The target is a bacterial addiction module toxin of the HicA family.

Target sequence: MKSVSGKEFAKILERHGWTLLRVQGSHHIYGKTGSDVRLSVPIHGNQALKKGLLRHLMKMAGISKSGR

Starting nanobody binder, numbered sequentially along the chain: ELQLVESGGGLVQAGGSLTVSCAASGFTFSDYAMGWSRQAPGKERELVAGIRSNGRTNYADTVKGRFTISRDNAKNTLYLQMNSLKPEDTAMYYCARLLYFDDDDDYYILYWGQGTQVTVSG

Predicted starting complex, target first:
Amino acid sequence: MKSVSGKEFAKILERHGWTLLRVQGSHHIYGKTGSDVRLSVPIHGNQALKKGLLRHLMKMAGISKSGR
Amino acid sequence: ELQLVESGGGLVQAGGSLTVSCAASGFTFSDYAMGWSRQAPGKERELVAGIRSNGRTNYADTVKGRFTISRDNAKNTLYLQMNSLKPEDTAMYYCARLLYFDDDDDYYILYWGQGTQVTVSG
């Protein structure tokens, strides 16, 4: 299984309807129409997101956990 | 650009069979777990079948023994063979690119297509 970088995850968010609102340092801040949730995605070249942060961001974005 | 395009849906009688297909492009298909999810009106999305890059398959209990997922990495195509169809299998079926973690049996649906409608009458 391939890891997911902040750059790749940002593209995934855009496909899930999230829009880049602003950039704060290395963090790209995403929002979605109709939601007050904000997602802070660290972008460091092609560096993979830590697994815990990726899981947290997916949960906040509503990216579904699906069993087996 | 990533694309997942489902086809092959339609109307089928209970007890019948149907195969749906998914043409994938814009990524290295063979590197990723892929799957089929479905959603009926008023129901939550359900992952019914998954297949990893190494060919290992998983099925929801609701379809186990009736559905078979397969992939053709040379053609960048994902398949779902559905047999012994029941009215409760009626749903929009979505091809999905999946993520999983080595310490977790769960899948996450990262991308999905437009879906193909399967309607089972009887």

All structures and outcomes described here are computed predictions, with no laboratory measurement behind them.

## Step 1: D31I and Y111R

Pairing D31I in CDR1 with Y111R in CDR3 gives a predicted loss, so the starting design remains the baseline. There, binder D31 forms a salt bridge with target K2, and binder Y111 rests against target I12 and R15. The mutant cannot be placed reliably, but removing an acid near lysine and adding a base near arginine could both be unfavorable.

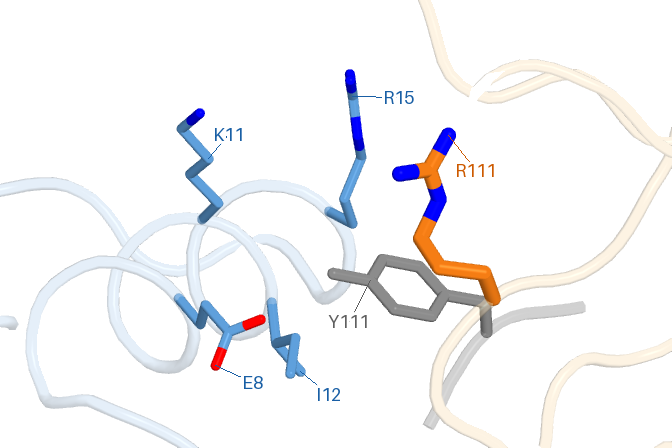
Y111R beside target E8, K11, I12 and R15, with the old side chain gray, the new one orange and the target's residues blue. Each close-up shows one of several predicted models, with close polar atoms joined by dashes; only those that persist from model to model count as bonds in the text.

## Step 2: Y32S

Y32S in CDR1 brings a large predicted gain and becomes the baseline. The tyrosine lies against target K2, whereas serine has no lasting target contact. Elsewhere, binder L2 reaches target K11, binder D102 pairs with target K51, and binder Y107 settles against target S66, although binder W112 leaves target H16. Removing the ring may let the rest of the interface seat better.

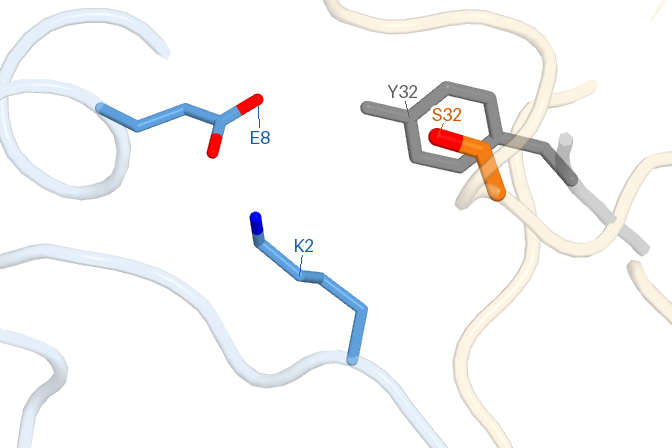
Y32S near target K2 and E8.

## Step 3: D102K

A predicted loss follows D102K in CDR3, and the aspartate stays. Its salt bridge to target K51 disappears, and the lysine finds no steady partner. Binder D103 also loses its bridge to target R55. A positive charge probably suits this basic patch poorly.

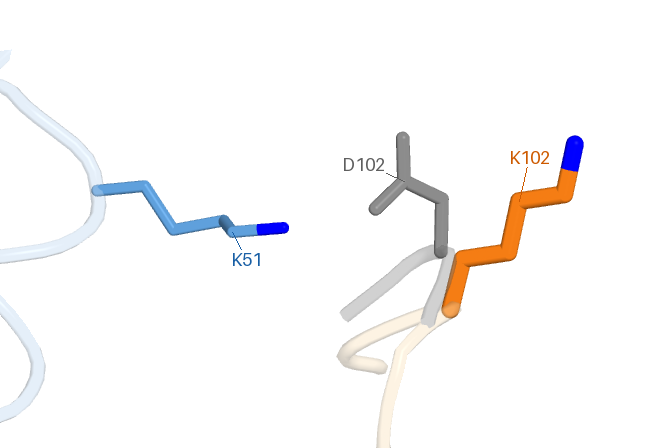
D102K beside target K51.

## Step 4: Y100L and D102Q

Together, Y100L and D102Q produce a predicted loss and are set aside. Binder position 100 only grazes target M1 with either side chain, while neutral glutamine gives up the salt bridge to target K51. The missing charge is a plausible cause, though the mutations are not separated.

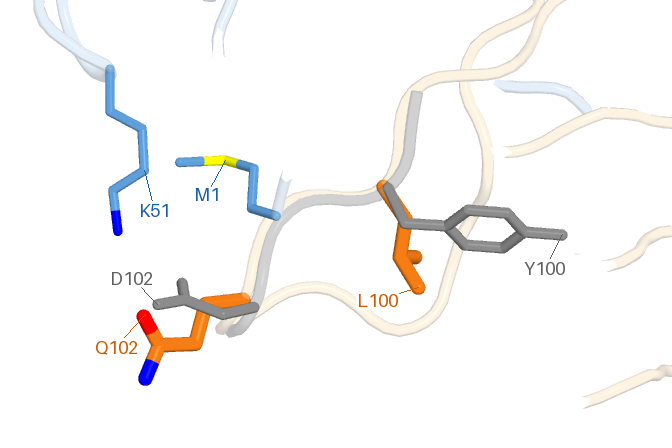
Y100L and D102Q with target M1 and K51.

## Step 5: D31R and L110I

D31R with L110I incurs a large predicted loss, leaving the baseline unchanged. Arginine replaces the salt bridge to target K2 with a glancing contact between like charges. In CDR3, isoleucine still meets target I12, but leucine's backbone hydrogen bond to target H16 is gone, as is the bond from binder L2 to target R15. Charge reversal, branching close to the backbone, or both may be responsible.

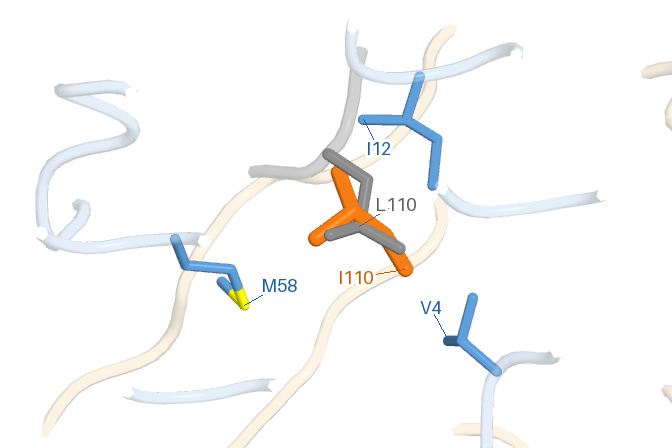
L110I among target V4, I12 and M58.

## Step 6: I109L and L110Y

The CDR3 pair I109L and L110Y is dropped after a large predicted loss. In the baseline, binder I109 skims target I63, while binder L110 lies against target I12 and bonds to target H16. The mutant has no dependable pose, so crowding by the larger tyrosine is only a conjecture.

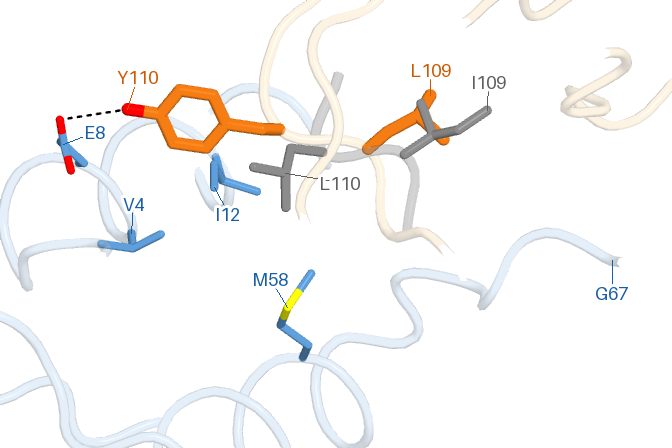
I109L and L110Y with target V4, E8, I12, M58 and G67.

## Step 7: D104Y

D104Y in CDR3 yields a predicted loss and is not kept. Aspartate forms salt bridges with target R55 and K65, whereas tyrosine simply leans on R55. Binder D106 picks up a bridge to that arginine, but binder L99 loses its contact with target M58. An aromatic ring seems a poor substitute for charge here.

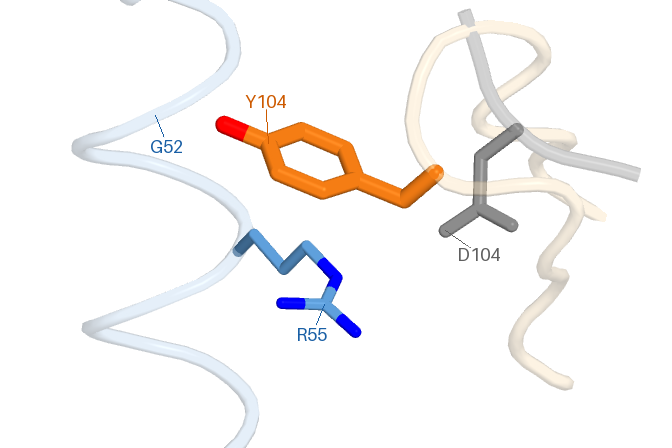
D104Y near target G52 and R55, with the old binder superimposed on the new pose.

## Step 8: Y100L and F101L

Combining Y100L and F101L earns a predicted gain, and both enter the baseline. Binder position 100 still just brushes target M1. Binder F101 spreads across target M1, K51, L54, R55 and M58, of which leucine retains only R55. Target S66 gains a contact with binder L47 and trades packing against binder Y107 for a further hydrogen bond, while binder D31 parts from target K2. These contacts do not readily explain the gain, and neither mutation can be credited alone.

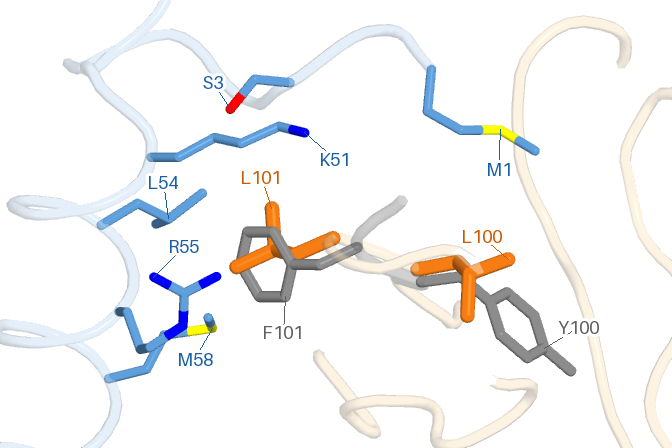
Y100L and F101L facing target M1, S3, K51, L54, R55 and M58.

## Step 9: Y107P

Y107P in CDR3 is carried forward with a predicted gain. Proline keeps the backbone-to-backbone hydrogen bond with target S66, though the additional bond to that residue goes. Binder L2, L99 and L101 gain contacts with target I12, S3 and L54, respectively. Because proline restricts the backbone, it may favor a loop shape that fits this surface.

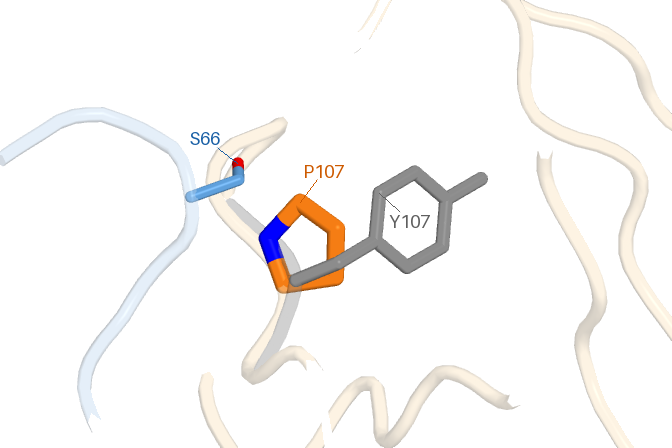
Y107P beside target S66.

## Step 10: Y108W and L110N

With Y108W and L110N comes a large predicted loss, and the baseline stands. Binder Y108 sits against target M58, S64 and K65, and the backbone of binder L110 bonds to target H16. The mutant's placement is too uncertain to assign contacts. Tryptophan may be too bulky, or asparagine too polar, for this partly hydrophobic region.

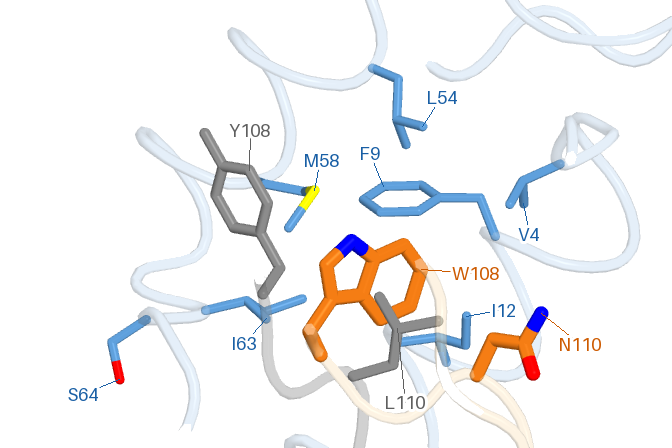
Y108W and L110N with target V4, F9, I12, L54, M58, I63 and S64.

## Step 11: P107E and I109L

P107E plus I109L causes a large predicted loss and is discarded. Binder positions 107 and 109 keep their backbone bonds to target S66 and S64, respectively, and glutamate even adds packing and a hydrogen bond to S66. However, binder D106 loses its own bond to that serine, and binder D102 loses a bridge to target K65. Giving up proline's constraint may matter, but I109L could contribute.

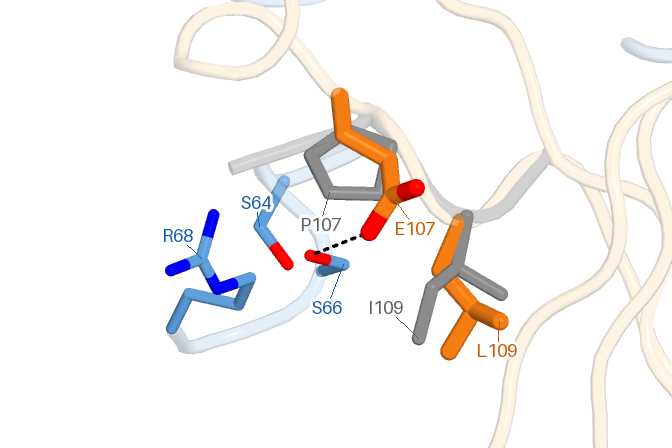
P107E and I109L alongside target S64, S66 and R68.

## Step 12: D102Q and D106Y

For D102Q with D106Y, the result is a predicted loss, so both aspartates remain. Binder D102 by now bridges target R55 and K65, while binder D106 lies against K65 and hydrogen-bonds to target S66 and the G67 backbone. Both replacements make only faint contacts. New salt bridges from binder D31 and D104 apparently fail to compensate.

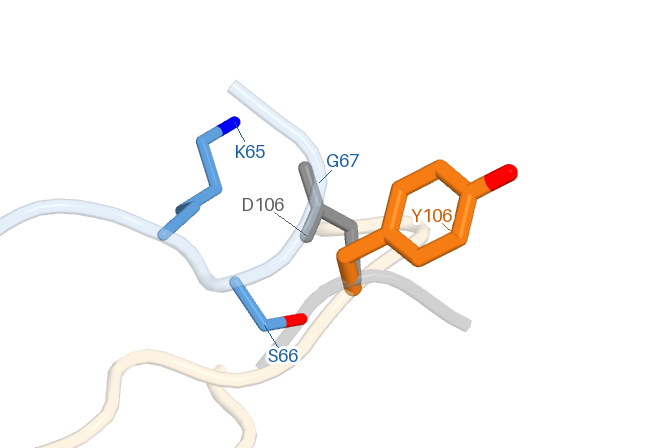
D106Y next to target K65, S66 and G67.

## Step 13: I109Q

I109Q leaves the prediction essentially unchanged, and isoleucine is retained. Either residue contacts target S66 and pairs its backbone with that of target S64, although the mutant lacks the bond from binder L2 to target R15. Reliance on the main chain would explain why position 109 accepts a polar replacement.

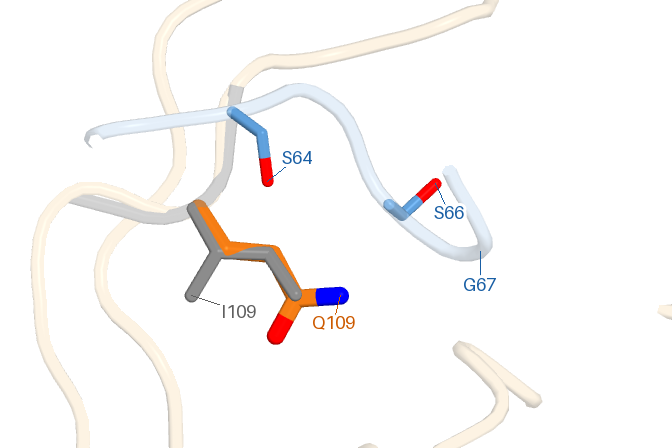
I109Q with target S64, S66 and G67.

## Step 14: L100W and Y108I

L100W and Y108I lead to a large predicted loss, and neither is kept. Binder position 100 exchanges a slight touch on target K2 for one on M1. Isoleucine at 108 meets the same target residues as tyrosine: M58, S64 and K65. Yet binder L99, L101 and D106 lose their packing against target S3, L54 and K65, respectively, suggesting that one or both size changes unsettle the loop.

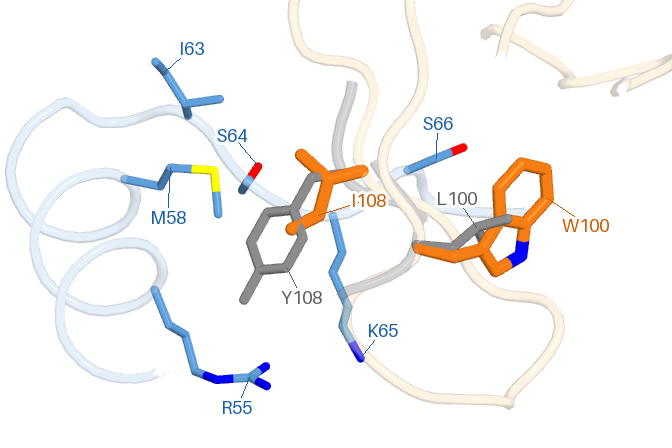
L100W and Y108I with target R55, M58, I63, S64, K65 and S66.

## Step 15: S53V and D106Y

Little predicted change results from S53V in CDR2 together with D106Y, so the baseline holds. Valine grazes target M1, where serine has no stable contact. Tyrosine gives up the hydrogen bonds to target S66 and G67, which suggests they are dispensable unless valine offsets their absence. This points tentatively to D102Q as the costlier mutation in step 12.

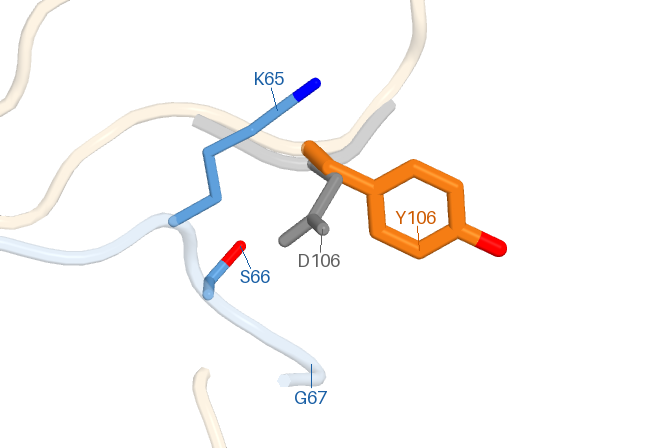
D106Y near target K65, S66 and G67.

## Step 16: Y111Q

Y111Q alone produces a large predicted loss and is not adopted. The tyrosine covers target I12 and R15, while glutamine scarcely reaches R15. Binder W112 also loses its backbone bond to that arginine. The ring probably offers these helix residues a broad packing surface that glutamine cannot match.

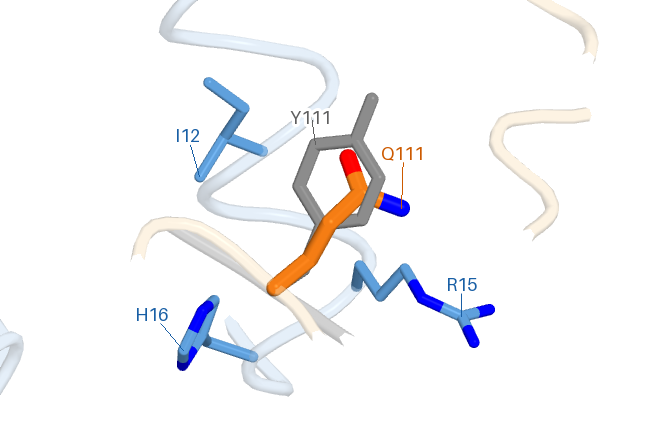
Y111Q beside target I12, R15 and H16.

## The final design and the target's preferences

The best design carries Y32S, Y100L, F101L and Y107P. It shows a large predicted gain over the start and has a confidently modelled interface.

Final sequence: ELQLVESGGGLVQAGGSLTVSCAASGFTFSDSAMGWSRQAPGKERELVAGIRSNGRTNYADTVKGRFTISRDNAKNTLYLQMNSLKPEDTAMYYCARLLLLDDDDDPYILYWGQGTQVTVSG

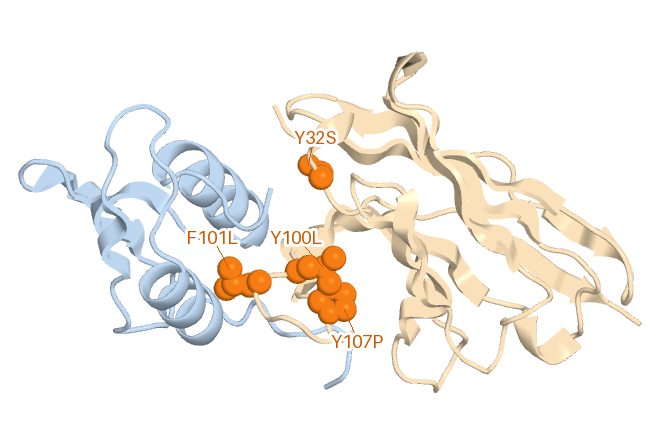
The final complex, with the target pale blue, the binder pale orange and side chains that differ from the start as orange spheres.

The predictions favor an interface carried mainly by CDR3. Acidic side chains at binder 102 and 104 complement the target's basic K51, R55 and K65, with partners that shift between designs. Tyrosine at binder 111 covers target I12 and R15, assisted by framework L2. Binder Y108 and L110 also appear worth preserving, though they are only changed in pairs. The salt bridge from binder R97 to target E8 and the packing of binder L99 against target M58 are present at both start and finish, but neither residue is mutated.

Shape seems to count as well. The favored binder has a small serine at 32, proline at 107 and leucines together at 100 and 101, with the backbone at 107 and 109 bonded to target S66 and S64. The predictions argue against removing or reversing the charges at 102 and 104, replacing the ring at 111 with a flexible polar chain, or restoring tyrosine at 32 merely because it touches the target.